The target is a DUF302 domain-containing protein from Verrucomicrobiota.

Target sequence: MNNQQTSPNPDSPVFSRTTSTPADATAARLMEVAKENGFGTLHSYDLKQILTSKGFPQTKACHVLEVCNPAQASKVLAADYGMNIMLPCRISVYEDDGKTVIAMARPASLIGLFAPKAELQAVAREVESTMVKIIEDTAGGS

Starting binder sequence: SEPMRRYLAAEEEAEEIARRAKNDRGFKLDEEIEELLRKQGNSETLPVAIADMVLGVLARVLSQ

Co-folded model of the target and the binder:
Amino acid sequence: MNNQQTSPNPDSPVFSRTTSTPADATAARLMEVAKENGFGTLHSYDLKQILTSKGFPQTKACHVLEVCNPAQASKVLAADYGMNIMLPCRISVYEDDGKTVIAMARPASLIGLFAPKAELQAVAREVESTMVKIIEDTAGGS
Amino acid sequence: SEPMRRYLAAEEEAEEIARRAKNDRGFKLDEEIEELLRKQGNSETLPVAIADMVLGVLARVLSQ
Repeated sequence: MNNQQTSPNPDSPVFSRTTSTPADATAARLMEVAKENGFGTLHSYDLKQILTSKGFPQTKACHVLEVCNPAQASKVLAADYGMNIMLPCRISVYEDDGKTVIAMARPASLIGLFAPKAELQAVAREVESTMVKIIEDTAGGS
Repeated sequence: SEPMRRYLAAEEEAEEIARRAKNDRGFKLDEEIEELLRKQGNSETLPVAIADMVLGVLARVLSQ
């Protein structure tokens, strides 16, 4: 009944899940689960720490993670080098209303903005399927 | 394409705003972050894509 967020939904450009695990721990687990699924973390930004260090004290955690599967990135670039602007995949892990939210703009939705070739759409759906699994395992296996 | 042009223009503006925020403590950066997170709830893909990209640009520039 609630699997709409795990299947294609052309009216929902964002995929998200919530968990009761604190955001810092959730972000760390997400990077480990991503690695297990072939997605290395290129960058991890702790915005609470960054904003606080710049004089903007924050009470809520917000992590921005940039992850990449090199083989899938290579397929994207081979199909259309201009699509490099969509790489790497970005996931936010942040506190909202006492819970942790894990959210991403769906790769298939993002690529769809640019009227992509069918082969690029297929790669984007494959990337999205794996990223959904990563997010679900992170949120559910905590 | 038109969505591509809008996306790239927004990216260029975001980099300029991020550099200003890095050097200007009067800039309301916390309000910008909260607004970007709210925009990720938008049902339209282009606004979501732009908000997502801007958040990434801010994170990258401010971390430097």

All structures and binding outcomes here are computational predictions, and none has been measured.

## Variant 1

Problem: Rate P3N, F27Y and S43D together as a modification to the binder.

Solution: Beneficial, by prediction, so this becomes the running best. In helix 1, P3 only grazes target L113 and F114, whereas N3 hydrogen-bonds to the L113 backbone and rests against F114. In the loops, position 27 still brushes target F56, and position 43 loses its faint touch on target P13. The new hydrogen bond may help, but no replacement is isolated.

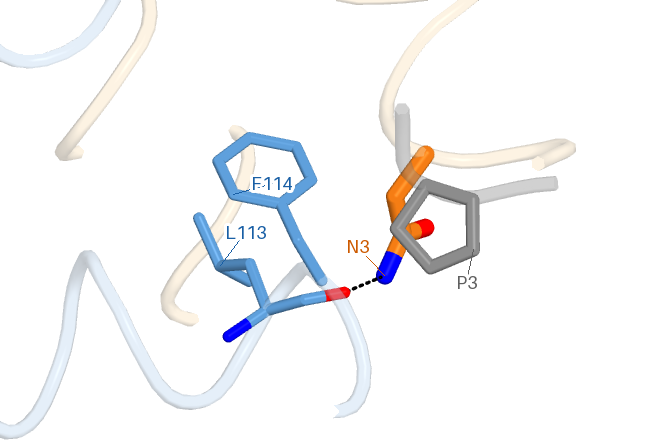
P3N beside target L113 and F114, with the old side chain gray, the new one orange and target residues blue. Dashes in these pictures mark polar contacts in a single prediction; a bond that most other predictions lack is treated as absent in the text.

## Variant 2

Problem: Does A59D make the running best a weaker binder?

Solution: Yes, much weaker in the prediction, and it is dropped. A59, in helix 3, nestles against target Y45 and V64; with aspartate, the binder has no reliable placement. Burying a charge against these largely nonpolar side chains is probably costly.

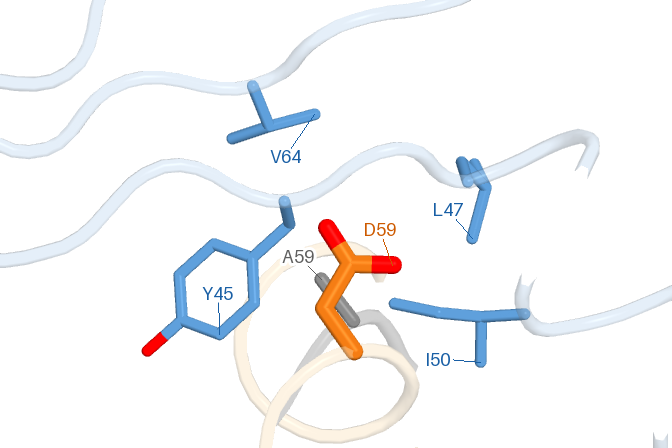
A59D with target Y45, L47, I50 and V64.

## Variant 3

Problem: Is the combination L29N, L55I and S63F a gain-of-affinity change?

Solution: No, predicted affinity falls sharply, and the running best stays. Originally, L29 in helix 2 meets target F56, while in helix 3, L55 meets target V64 and S63 meets target Y45 and I50. The variant cannot be docked with confidence. Added polarity, altered branching or extra bulk could each be responsible.

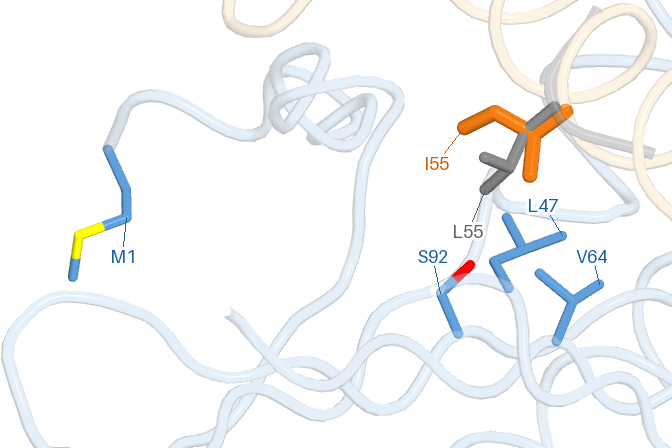
L55I with target L47, V64 and S92.

## Variant 4

Problem: Rate R25F, L29A and A59Q as a set.

Solution: Very harmful, the model suggests, so none is kept. No dependable complex emerges. The replacements alter loop residue R25 against target K54, shorten L29 against target F56, and put a longer, polar side chain by target Y45 and V64. Any could contribute.

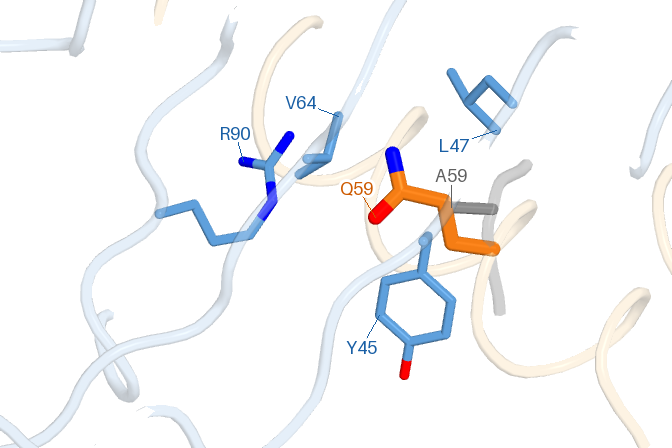
A59Q with target Y45, L47, V64 and R90.

## Variant 5

Problem: Would A21M, D52Q and A59I weaken binding?

Solution: Yes, a large loss is predicted, and they are discarded. In helix 1, M21 keeps alanine's contact with target F56. In helix 3, neutral Q52 still touches target R90 but loses aspartate's salt bridge, backbone hydrogen bond and contact with target A105. I59 additionally reaches target L47, while binder S63 loses its contacts. Both the missing charge and crowding are plausible causes.

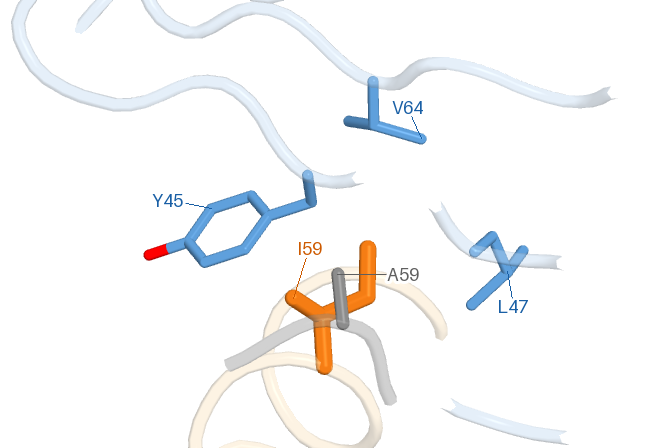
A59I with target Y45, L47 and V64.

## Variant 6

Problem: Do L29I, A59V and R60P bring a gain in affinity?

Solution: No, computed affinity drops steeply, and the running best stands. The binding pose becomes uncertain. Side chains that branch near the backbone now replace those facing target F56, Y45 and V64. Proline, replacing an arginine that skims target Y45, may also distort helix 3.

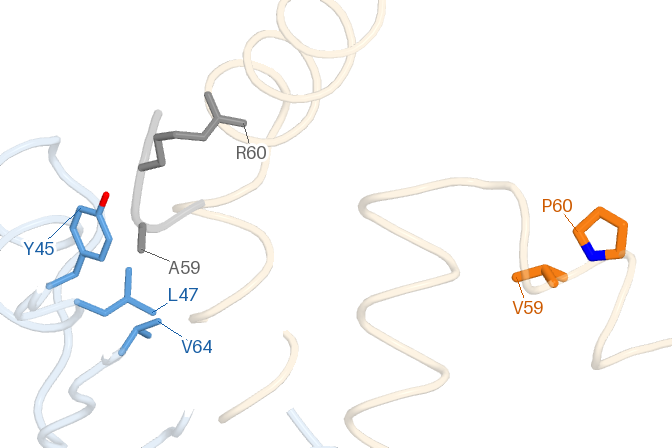
A59V and R60P, laid onto the earlier design's pose, with target Y45, L47 and V64.

## Variant 7

Problem: How do M4W, A49M and A59M rate?

Solution: Very harmful, by prediction, and they are left behind. M4 in helix 1 lies against target I85 and F114, A49 in helix 3 grazes target L110 and L113, and A59 meets target Y45 and V64. All three grow, and no convincing pose remains, perhaps for lack of room.

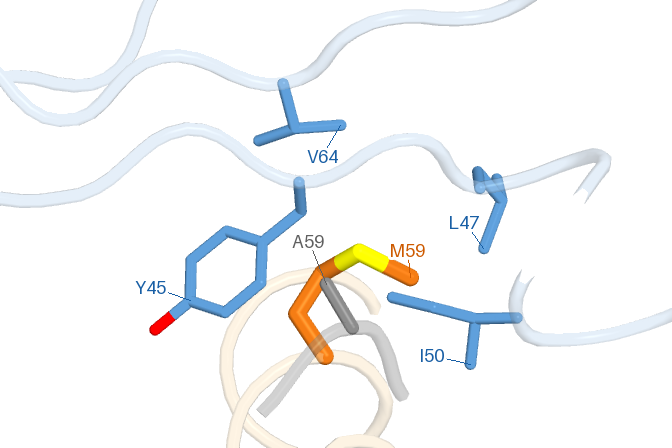
A59M with target Y45, L47, I50 and V64.

## Variant 8

Problem: Does R25P make this a weaker binder?

Solution: Not weaker, just about equivalent in the model, so the running best stays. The loop arginine leans on target K54, whereas proline only skims target K54, G55 and F56. The arginine contact appears dispensable.

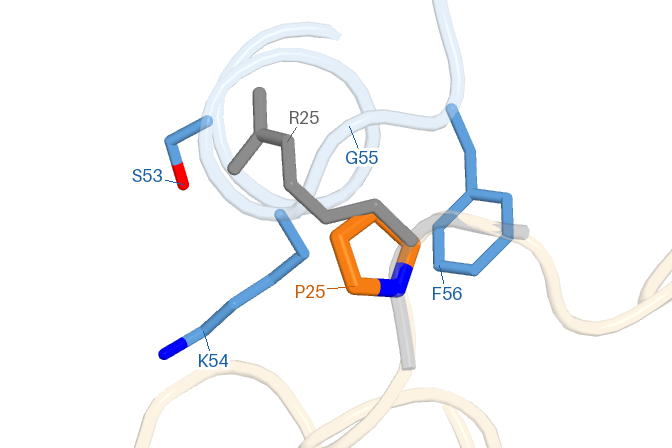
R25P with target S53, K54, G55 and F56.

## Variant 9

Problem: Is V48W a gain-of-affinity replacement?

Solution: No, it reduces predicted affinity and is not kept. V48, in helix 3, sits against target P13 and V14. Tryptophan keeps both and adds target A105, so lost contacts do not explain the result. Its large ring may fit awkwardly.

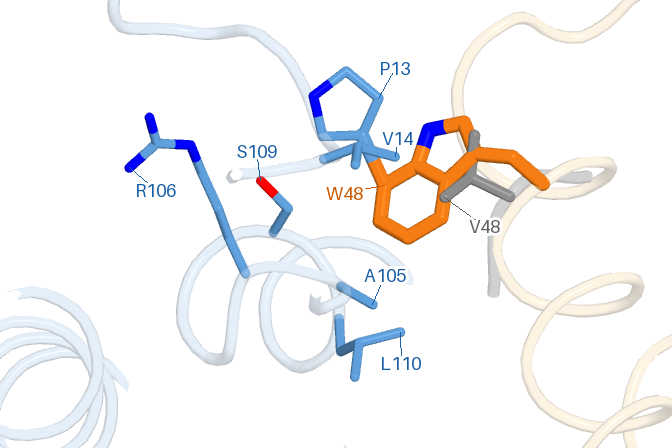
V48W with target P13, V14, A105 and nearby residues.

## Variant 10

Problem: Rate D52Q, L58W and A59F, all in helix 3.

Solution: Very harmful, according to the prediction, and all are dropped. The binder's placement is unresolved. Glutamine removes the charge paired with target R90, tryptophan enlarges a residue with no lasting target contact, and phenylalanine may crowd target Y45 and V64. Their effects cannot be separated.

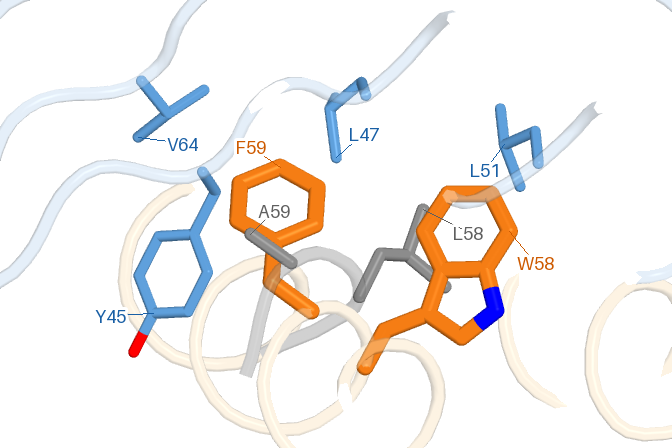
A59F and L58W with target Y45, L47, L51 and V64.

## Variant 11

Problem: Is the binder weaker with V48E?

Solution: Yes, far weaker as modelled, so valine stays. Glutamate hydrogen-bonds to target S12 and still touches target P13, but loses target V14. Binder T45 also loses target S109. One hydrogen bond apparently cannot repay placing a charge on a nonpolar patch.

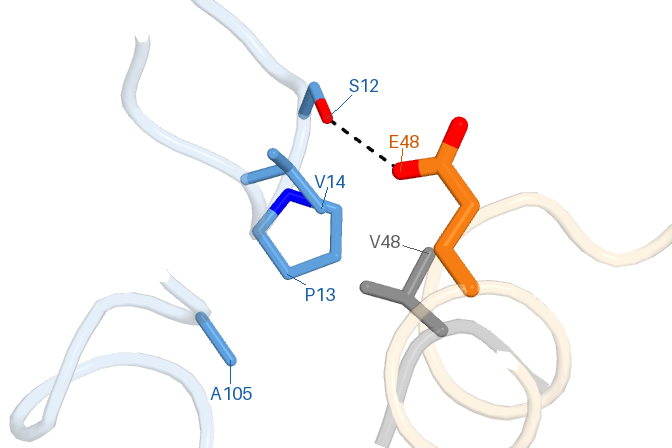
V48E with target S12, P13, V14 and A105.

## Variant 12

Problem: Do D24N, Y27H and A59T improve affinity?

Solution: No, expected affinity is much lower, and the running best holds. Both loop positions lose their light touch on target F56. T59, like I59, reaches target L47 as well as Y45 and V64. Its branched shape may fit poorly, though the loop replacements could also matter.

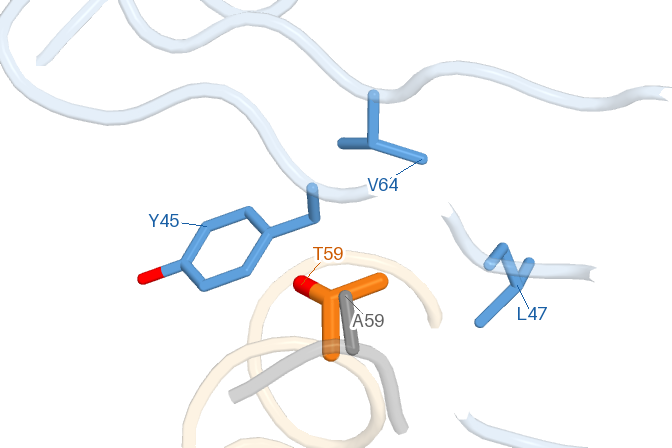
A59T with target Y45, L47 and V64.

## Variant 13

Problem: Rate E11R as a modification.

Solution: Beneficial, the prediction says, and it joins the running best. In helix 1, glutamate makes no consistent target contact, and arginine just reaches target I85. That hardly explains the gain; reversing the charge may help at longer range.

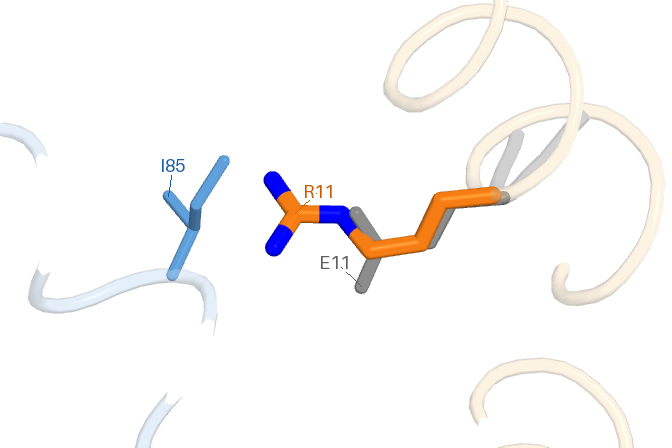
E11R beside target I85.

## Variant 14

Problem: Does N42P weaken binding?

Solution: No, predicted binding is about equal, and the running best is unchanged. Neither residue at this loop position engages the target, and the loop seems to tolerate proline's rigidity.

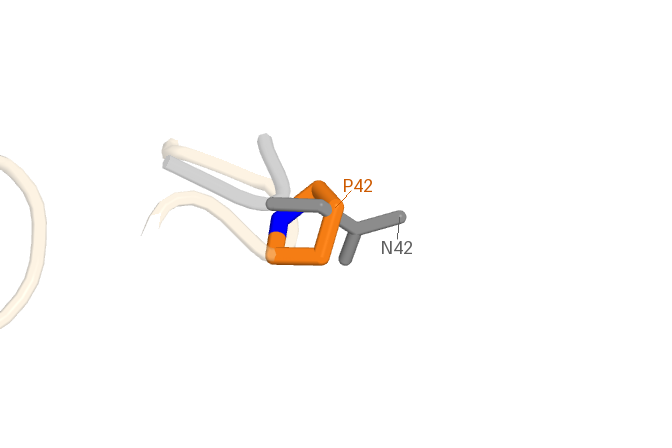
N42P, with no target residue close enough to draw.

## Variant 15

Problem: Do Y7F, R25P and P47Y yield a gain in affinity?

Solution: Yes, predicted affinity improves, and all three enter the running best. In helix 1, Y7 contacts target I85, M86 and F114, while F7 retains only I85. Position 25 trades a hydrogen bond to the target S53 backbone, present in the preceding design, for light loop contacts. Binder position 47, in helix 3, stays clear of the target, and binder V48 gains target A105. These contacts leave the gain largely unexplained. R25P alone was neutral earlier, so shedding a hydroxyl near nonpolar residues or removing a helix proline may be what helps.

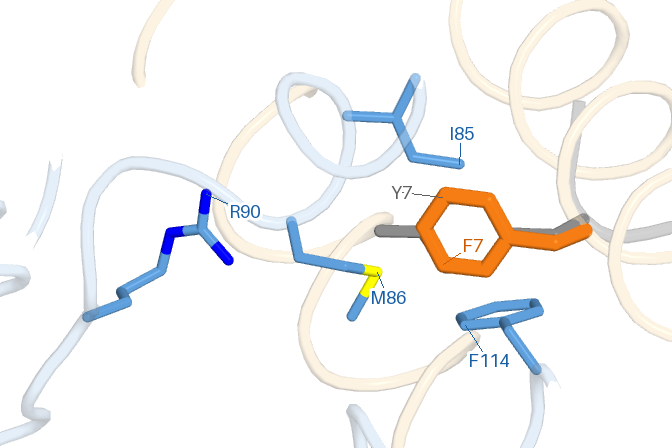
Y7F with target I85, M86, R90 and F114.

## Variant 16

Problem: Rate L55F, R60V and S63V in helix 3.

Solution: Very harmful, as computed, and none is retained. F55 loses leucine's contact with target V64 and only brushes target L47. V60 presses closer to target Y45 than arginine did, and V63 keeps serine's contacts with target Y45 and I50. Binder D52 loses its backbone hydrogen bond to target R90, suggesting that the helix sits differently.

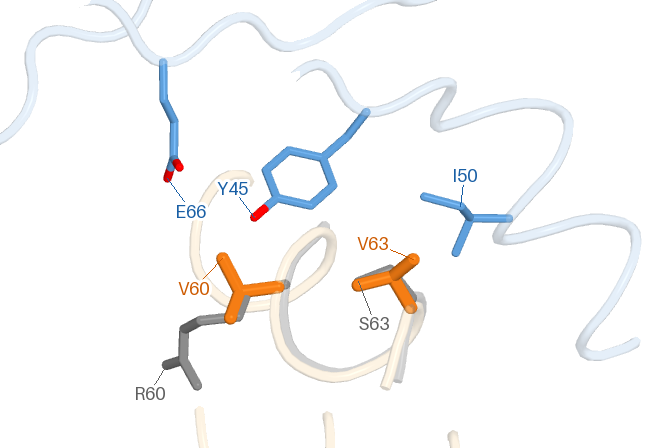
S63V and R60V with target Y45, I50 and E66.

## Variant 17

Problem: Do N3P, Y27D and A59L make a weaker binder?

Solution: Yes, weaker by prediction, so the running best stays. Proline cannot donate N3's hydrogen bond to target L113, and D27 loses touch with target F56. L59 keeps alanine's partners, target Y45 and V64, but binder D52 lies less closely against target R90. No single cause is isolated.

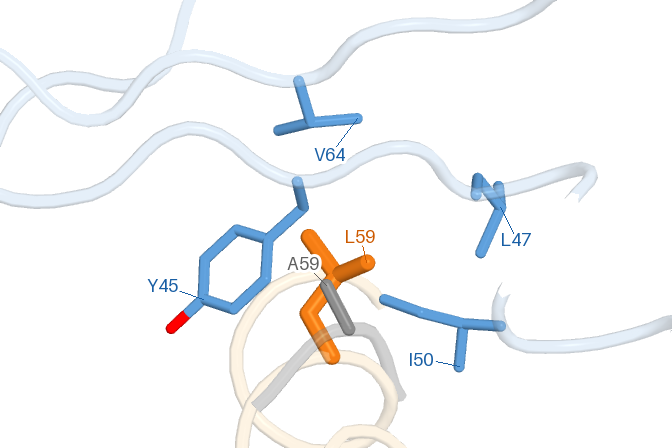
A59L with target Y45, L47, I50 and V64.

## Variant 18

Problem: Is I33V with D43S and A59L a gain-of-affinity combination?

Solution: No, modelled affinity falls, and it is set aside. Position 33 in helix 2 stays away from the target, and loop position 43 grazes target L113 either way. L59 again meets target Y45 and V64. The contacts show no clear cause, but A59L recurs from the previous variant, making its bulk a suspect.

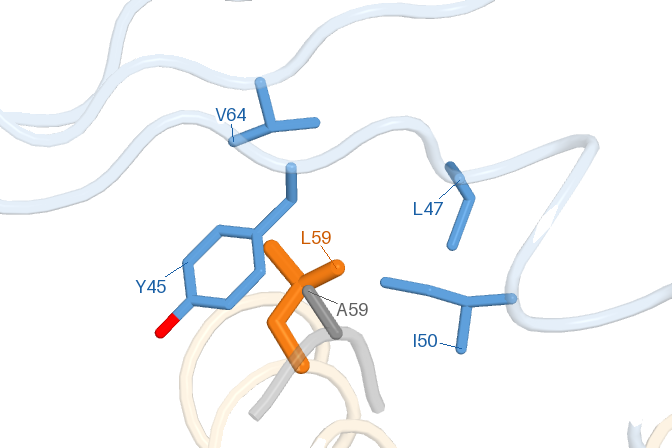
A59L with target Y45, L47, I50 and V64.

## Variant 19

Problem: Rate R60Y as a modification.

Solution: Neutral, most likely, in the prediction, so it is not adopted. Both side chains only skim target Y45 from helix 3, suggesting a tolerant edge position. Binder N3 settles against target L113, without evident benefit.

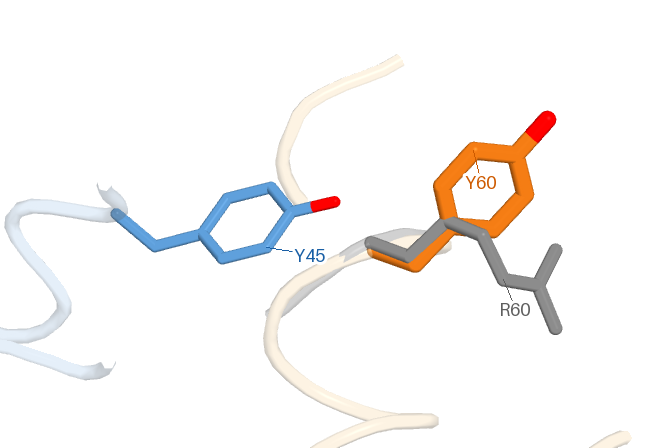
R60Y beside target Y45.

## What the predictions favor

Variant 15 is the overall best, carrying P3N, Y7F, E11R, R25P, F27Y, S43D and P47Y. It is predicted to bind far better than the start, with a confidently modelled interface.

Final sequence: SENMRRFLAAREEAEEIARRAKNDPGYKLDEEIEELLRKQGNDETLYVAIADMVLGVLARVLSQ

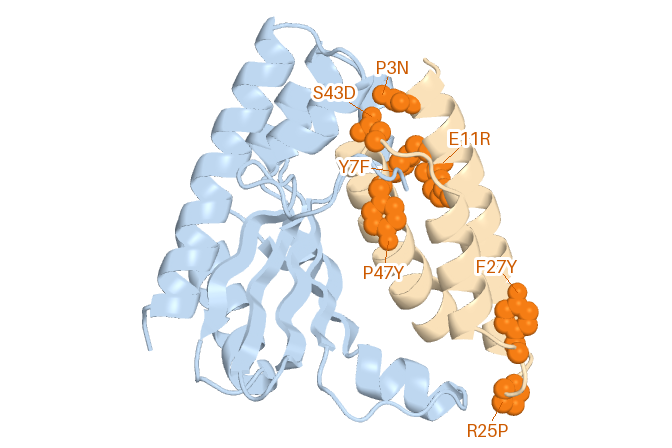
The final complex, with the target pale blue, the binder pale orange and side chains that differ from the start as orange spheres.

Binder helix 3 carries most of the interface. The predictions favor a compact nonpolar V48 against target P13, V14 and A105, an acidic D52 paired with target R90, L55 against target V64, and a small A59 against target Y45 and V64. Binder T45 and L46 cover target L113, and binder S63 meets target Y45 and I50. The evidence is most direct at positions 48 and 59, since positions 52, 55 and 63 change only in combinations.

In binder helix 1, the favored design has a hydrogen-bond donor at position 3 for the target L113 backbone, nonpolar M4 and F7 around target I85, and arginine at position 11. Binder A21 and L29 supply nonpolar contact with target F56.

The predictions argue against a negative charge at binder position 48 or 59, tryptophan at 48, and probably neutralizing D52. Every variant that enlarges A59 fares worse, although only A59D is tested alone. Binder positions 25, 42 and 60 appear more forgiving.